# Substitutions in a minibinder against coagulation factor XI

The target is an Apple domain of human coagulation factor XI.

Target sequence: CNKDIYVDLDMKGINYNSSVAKSAQECQERCTDDVHCHFFTYATRQFPSLEHRNICLLKHTQTGTPTRITKLDKVVSGFSLKSC

Starting binder sequence: QLNFDYLNNPNQVENAIKNPPSKKEIKKKIKKLERYIKIAKKQGKKRLEKKIKKAHHYGKKALKSYDDKKKFKKYLKKFYKSMEEIAYYGALQ

A model of the two together, with the target as the first chain:
């Protein structure tokens, strides 16, 4: 399983769930607990778009891996830990 | 389509304050925002349209106050912060 946390990187996929979370860790826990989630992106409270601050985005793809990885300041991305 | 190149330059607001754009450059950006307002309207993206209109408003304010050093700096900062917000909003959509 991949426990790494990717700072300032957005892992692209289908954003199927959006919710407020206190931390990237909480967002990862939600992804790990949700059977549909493969990976997540968490926008921190410093994220320039006000509507996305503290937002946990749960994502999936057909392959289970991101379609693209792009630089994006003030987000954190990571994988579901279900396989751990 | 909106250009998200701002995401590769984290200090764009600060850099614009240090090296202010010319009137011509500001006018060019305002015209680009006007095109983007039309595109956002056509696509029914109301939140995006509202954010672009905010940047357009501050761009016009900066242009109007170009020769007032204090007001220009204030509105230029708001202009670039608003454009940054558009870029970051679009990146997570």
């Amino acid at each position: 399983c991949n426990k790494d946390i990717y700072v300032d990187l957005d892992m692209k996929g289908i954003n199927y769930n959006s919710s407020v979370a206190k931390s990237a860790q909480e967002c990862q826990e939600r992804c790990t607990d949700d059977v549909h989630c493969h990976f997540f992106t968490y926008a921190t409270r410093q994220f320039p778009s006000l509507e996305h601050r503290n937002i946990c985005l749960l994502k999936h793809t057909q392959t289970g891996t991101p379609t693209r990885i792009t630089k994006l300041d003030k987000v954190v991305s990571g994988f579901s830990l279900k396989s751990c | 389509q909106l250009n998200f190149d701002y995401l590769n330059n984290p200090n764009q607001v600060e850099n614009a304050i240090k090296n202010p754009p010319s009137k011509k450059e500001i006018k060019k950006k305002i015209k680009k925002l006007e095109r983007y307002i039309k595109i956002a309207k056509k696509q029914g993206k109301k939140r995006l349209e509202k954010k672009i209109k905010k940047a357009h408003h501050y761009g016009k304010k900066a242009l109007k106050s170009y020769d007032d050093k204090k007001k220009f700096k204030k509105y230029l900062k708001k202009f670039y912060k608003s454009m940054e917000e558009i870029a970051y909003y679009g990146a997570l959509q």

All structures and binding changes described here are computed predictions, not measurements.

## Helix 4 and outlying binder positions

The first variant combines K32R, Y88E and L92N. In the starting binder, K32 in helix 2 has no consistent contact with the target. In helix 4, Y88 rests against target F47, P48, L72 and D73, while L92 contacts target F47, H52, L57 and L72 and forms a backbone hydrogen bond to target N15. Relative to the start, these substitutions greatly weaken the predicted association. No reliable bound arrangement emerges. Replacing large, mostly nonpolar side chains with polar ones probably disrupts hydrophobic packing, although this variant cannot separate the individual effects.

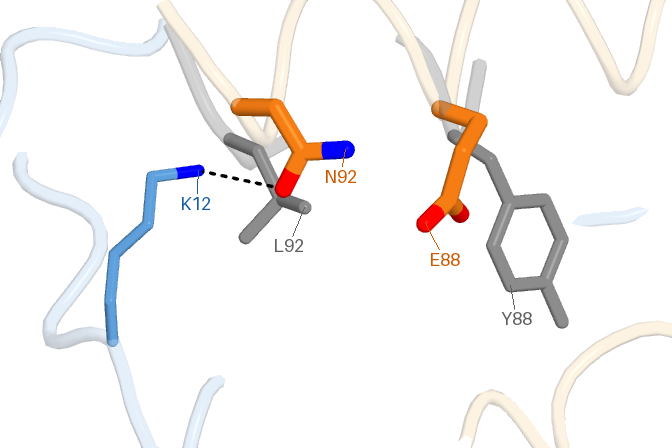
L92N and Y88E near target K12, with the earlier binder overlaid on the new pose, old side chains in gray, new ones in orange and target residues in blue. Only one of the repeated predictions is pictured each time, with dashes for its possible hydrogen bonds; the text counts only contacts that most of the models share.

The next variant adds the loop substitutions N8R and K45L, together with G90L in helix 4, to the starting design. None of the original residues makes a lasting target contact. Predicted engagement of the target intensifies, and this variant becomes the baseline, the best design so far and the one on which further substitutions are made. R8 hydrogen bonds to the backbone of target K71, whereas L45 and L90 find no regular partner. Binder E85 gains a hydrogen bond to the backbone of target L50, and L92 loses its bond to target N15. The new bonds may help, as may leucine's greater helix propensity than glycine, but no single substitution can be credited.

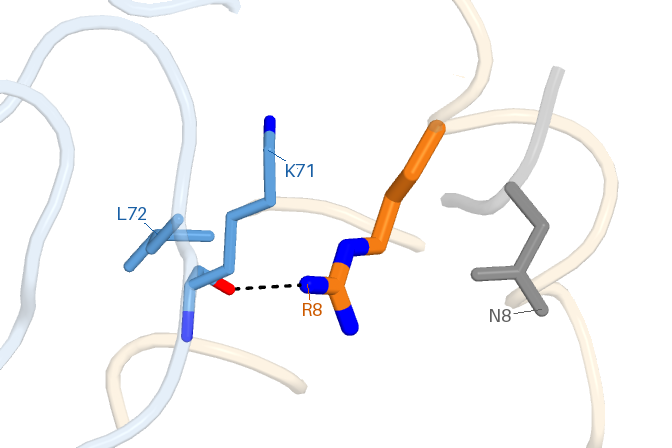
N8R beside target K71 and L72, with the earlier binder overlaid on the new pose.

## The binder face around target F47

Y88I replaces the tyrosine that lies against target F47, P48, L72 and D73 and, in this baseline, also hydrogen bonds to D73. The substitution is predicted to be strongly destabilizing for binding. The binder can no longer be placed with confidence. Hydrophobicity alone appears insufficient here, since branched isoleucine offers neither a flat ring nor a hydroxyl.

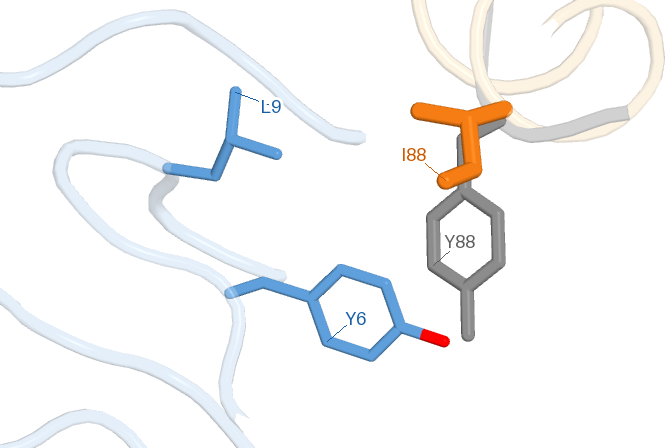
Y88I with target Y6 and L9, with the earlier binder overlaid on the new pose.

K42E, R47D and Y88E are introduced together. K42 in helix 2 has no stable target contact, R47 in helix 3 forms a salt bridge with target E51, and Y88 covers the patch around target F47. For this combination, predicted binding is far lower. No dependable pose is found. The acids at positions 47 and 88 could repel target E51 and D73, respectively, and the aromatic ring is lost as well, but these effects are not separated.

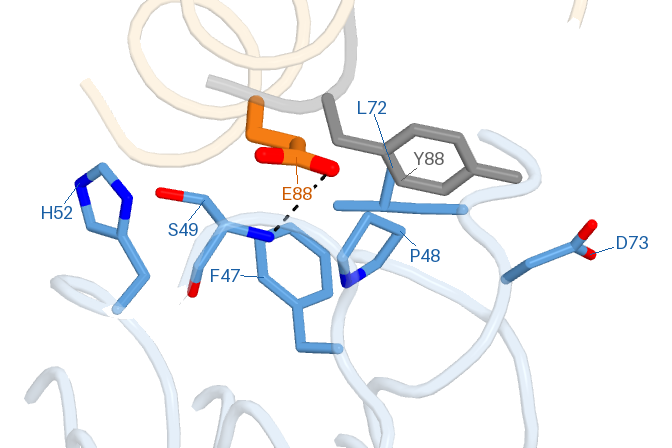
Y88E with target F47, P48, S49, H52, L72 and D73.

L92N alone changes the helix 4 leucine that sits against target F47, H52 and L57. Grafting it onto the baseline sharply loosens the modelled grip on the target. The position of the binder becomes uncertain. This substitution is therefore damaging by itself, probably because a polar amide is a poor partner for the target's phenylalanine and leucine.

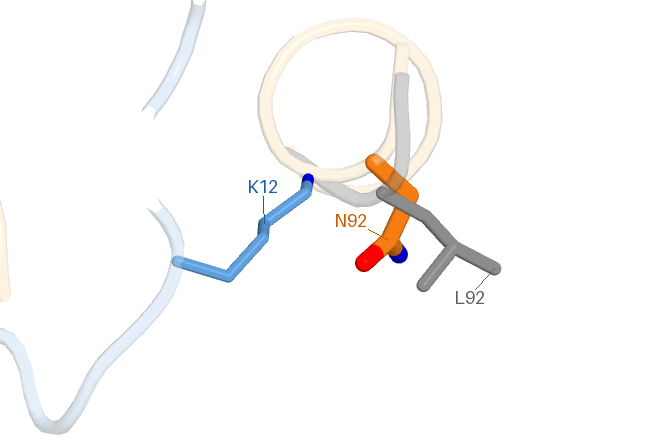
L92N near target K12, with the earlier binder overlaid on the new pose.

A87K alters a helix 4 alanine with no persistent target contact. The modelled complex suggests that it loosens binding relative to the baseline. K87 does not engage the target either, but other contacts shift. Binder R8 loses its bond to target K71 and lies near the similarly charged target R68, while E85 loses its contact with target S49 and its bond to L50. Hydrogen bonds gained from L92 to target N15 and from Q93 to target H52 apparently fail to compensate, and the penalty seems indirect.

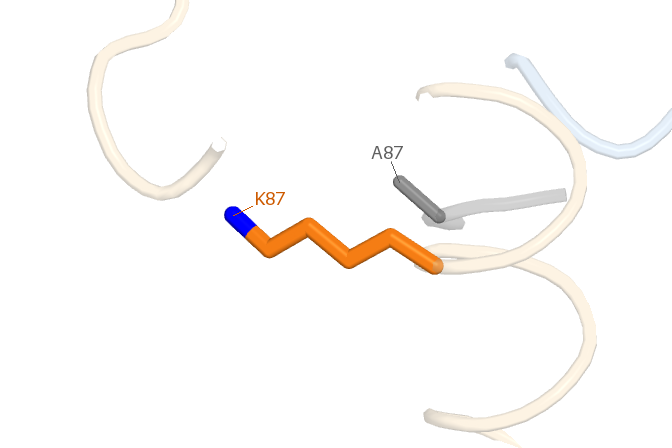
A87K, with no target residue close enough to be drawn.

Y88H puts a smaller ring in place of the tyrosine that spans target F47, P48, L72 and D73. Relative to the baseline, it weakens the predicted association. H88 still touches F47 and P48 but gives up L72 and D73, including the hydrogen bond, and binder E85 loses its bond to target L50. The loss is milder than with isoleucine or the glutamate-containing variants, suggesting that an aromatic ring preserves part of the fit and that tyrosine's reach completes it.

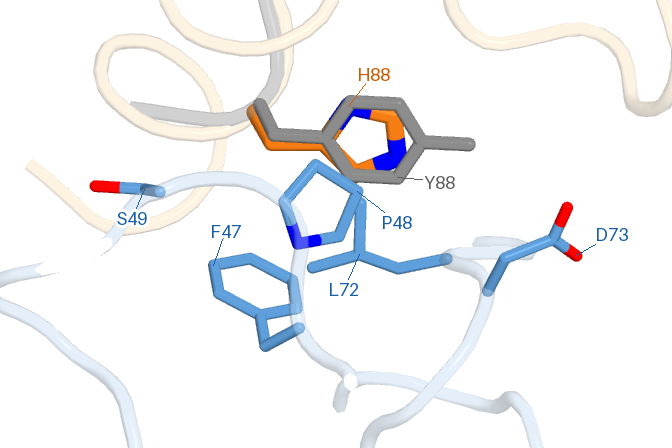
Y88H with target F47, P48, S49, L72 and D73.

A91Y enlarges a helix 4 residue that forms a backbone hydrogen bond to target K12. Predicted engagement wanes markedly. The complex has no well-defined arrangement. A backbone bond requires close approach, so there is probably too little room for a tyrosine ring.

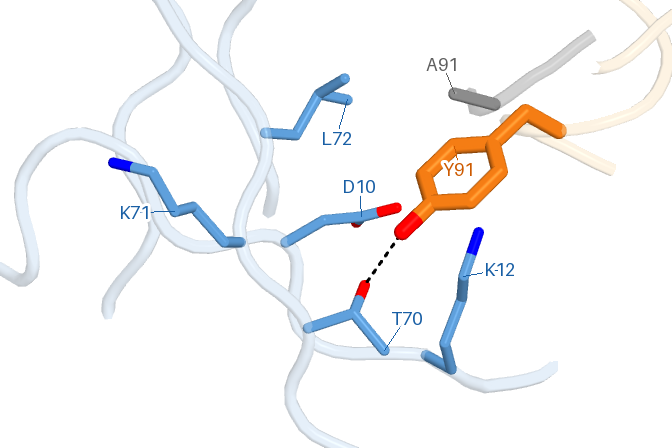
A91Y with target D10, K12, T70, K71 and L72.

## Target P48 to H52 and the binder's N-terminal loop

E85K reverses the charge of a helix 4 residue that contacts target P48, S49 and L50 and hydrogen bonds to the L50 backbone. The computed effect is destabilizing for binding. K85 only grazes those residues, and neighbouring binder E84 loses its contact with target P48. Lysine appears to fit this stretch less closely, and it cannot accept a hydrogen bond as glutamate can.

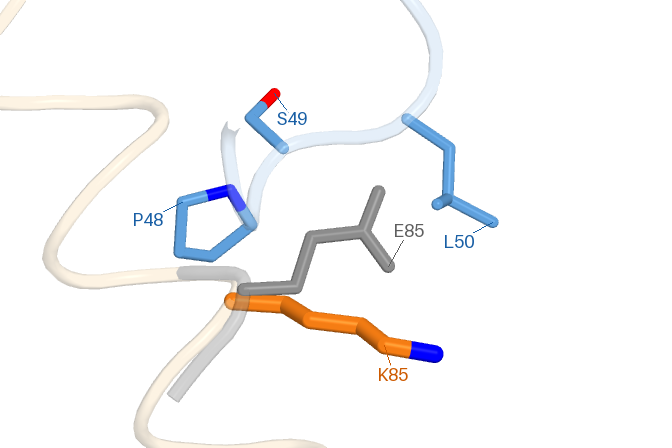
E85K beside target P48, S49 and L50.

L7A shortens a binder loop residue that has no consistent target contact. For this variant, predicted binding is higher, and it becomes the baseline. A7 likewise has no regular partner, and binder E85 loses its hydrogen bond to target L50. The contacts do not explain the gain.

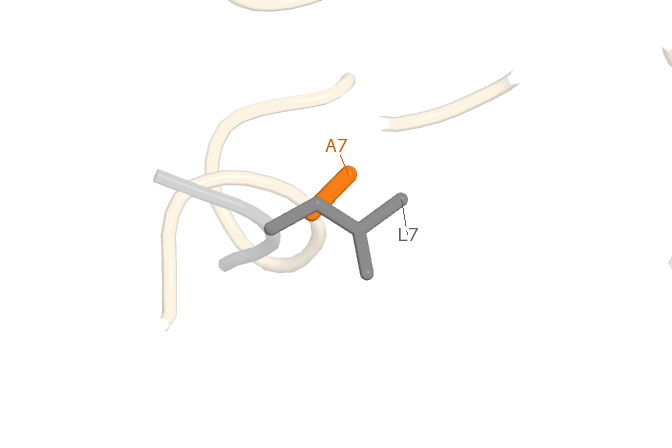
L7A, with no target residue close enough to be drawn.

E85K is next made in the baseline carrying L7A, where E85 rests on target L50 without a hydrogen bond. Adding it loosens the predicted grip on the target. K85 again only brushes target P48, S49 and L50, although binder L92 and Q93 gain hydrogen bonds to target N15 and H52, respectively. Because the penalty appears in both backgrounds, poorer packing is a likelier common cause than loss of the bond to L50.

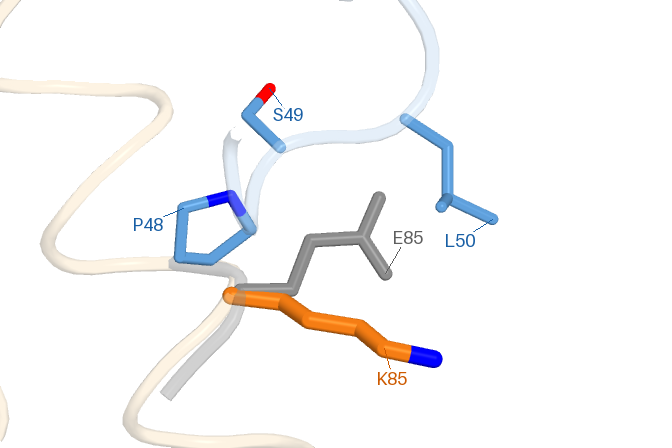
E85K in the L7A background, beside target P48, S49 and L50.

L92E places an acid where leucine contacts target F47, H52, L57 and L72. Modelling suggests much looser binding than in the baseline. No trustworthy pose results. Together with L92N, this points to a need for a nonpolar side chain, as burying a charge or an amide in this patch would strip it of water with little compensation.

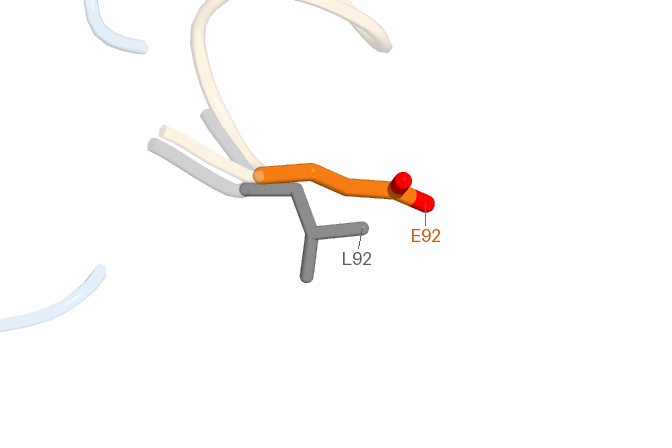
L92E, with the earlier binder overlaid on the new pose and no target residue close enough to be drawn.

E84L changes the helix 4 glutamate that leans on target P48. Compared with the baseline, it weakens the computed association. L84 keeps the P48 contact and binder E85 regains its bond to target L50, but binder A91 loses contact with target L72. A small shift of the helix may be responsible, though the local contacts give no clear reason.

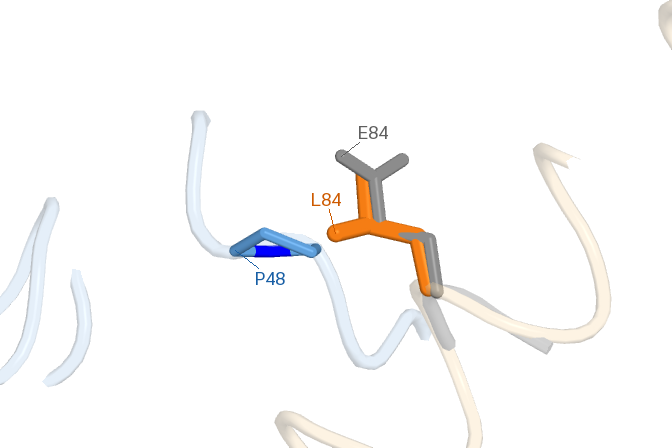
E84L beside target P48.

Y89A removes a helix 4 ring that lies against target E51 and H52. Predicted engagement falls steeply. A89 makes only marginal contact with target S49 and H52. The salt bridge from R47 to target E51 and the hydrogen bond from Y88 to target D73 both disappear, while binder E85 leaves target L50 and sits near the negative charge of E51. The tyrosine probably supplies its own packing and also holds the surrounding contacts in register.

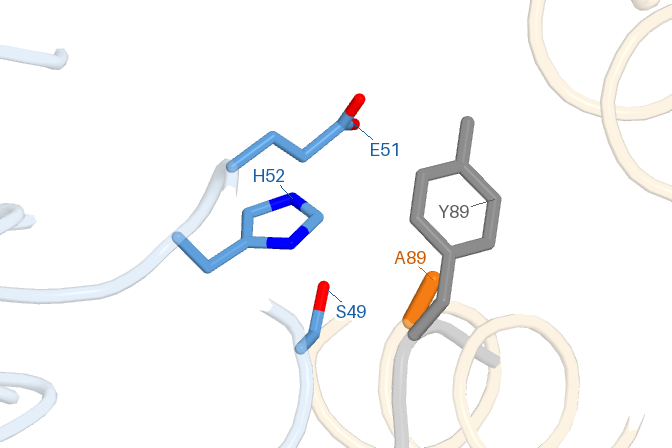
Y89A with target S49, E51 and H52.

## Helix 3 and target E51

K51N replaces a helix 3 lysine that forms a salt bridge with target E51. The substitution is predicted to be stabilizing for binding and is retained. N51 hydrogen bonds to the same glutamate, and binder R47 keeps its salt bridge. With arginine already pairing the charge, a shorter, neutral donor may satisfy E51 at a lower cost in side-chain flexibility.

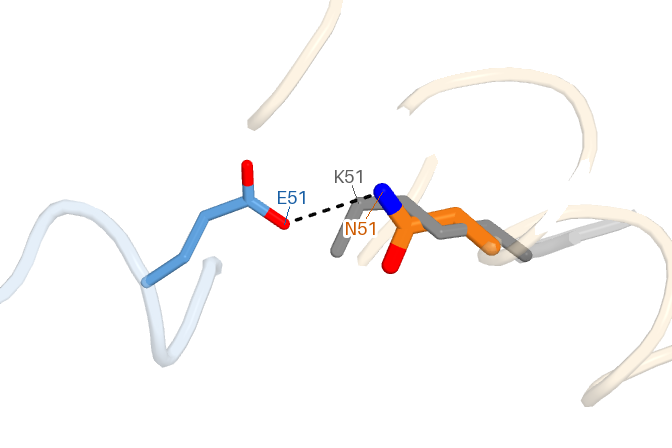
K51N beside target E51.

## The interface as a whole

The best design carries L7A, N8R, K45L, K51N and G90L. Its predicted binding is far better than that of the start, and its interface is modelled with moderate confidence.

Final binder sequence: QLNFDYARNPNQVENAIKNPPSKKEIKKKIKKLERYIKIAKKQGLKRLEKNIKKAHHYGKKALKSYDDKKKFKKYLKKFYKSMEEIAYYLALQ

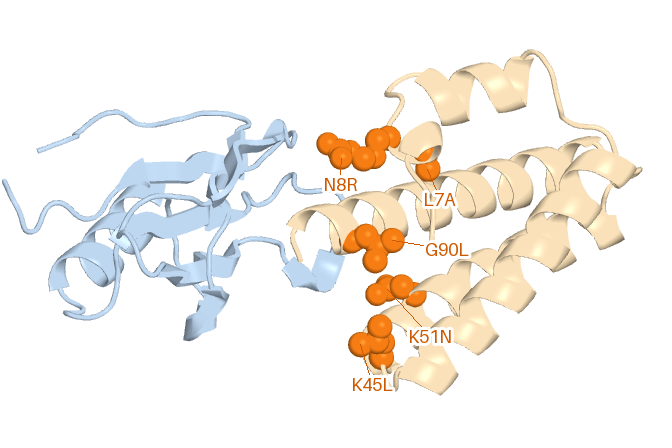
The final complex, with the target in pale blue, the binder in pale orange and side chains that differ from the start as orange spheres.

The predictions favor a binder whose helix 4 carries the interface: tyrosine at 88 reaching from target F47 and P48 to L72 and D73, tyrosine at 89 against target E51 and H52, and nonpolar leucine at 92 among target F47, H52, L57 and L72. Around these, they favor small alanines at 87 and 91 and glutamates at 84 and 85. In helix 3, the preferred partners for target E51 are arginine at 47 and asparagine at 51. Alanine at 7 helps for unclear reasons, and arginine at 8 reaches the backbone of target K71, although its benefit is not separated from those of L45 and L90.

The largest predicted penalties, and so the changes most worth avoiding, come from removing the ring at 88 or 89, placing a polar or charged side chain at 92, or adding bulk at 91. Histidine at 88, lysine at 85 or 87 and leucine at 84 carry smaller but clear predicted costs.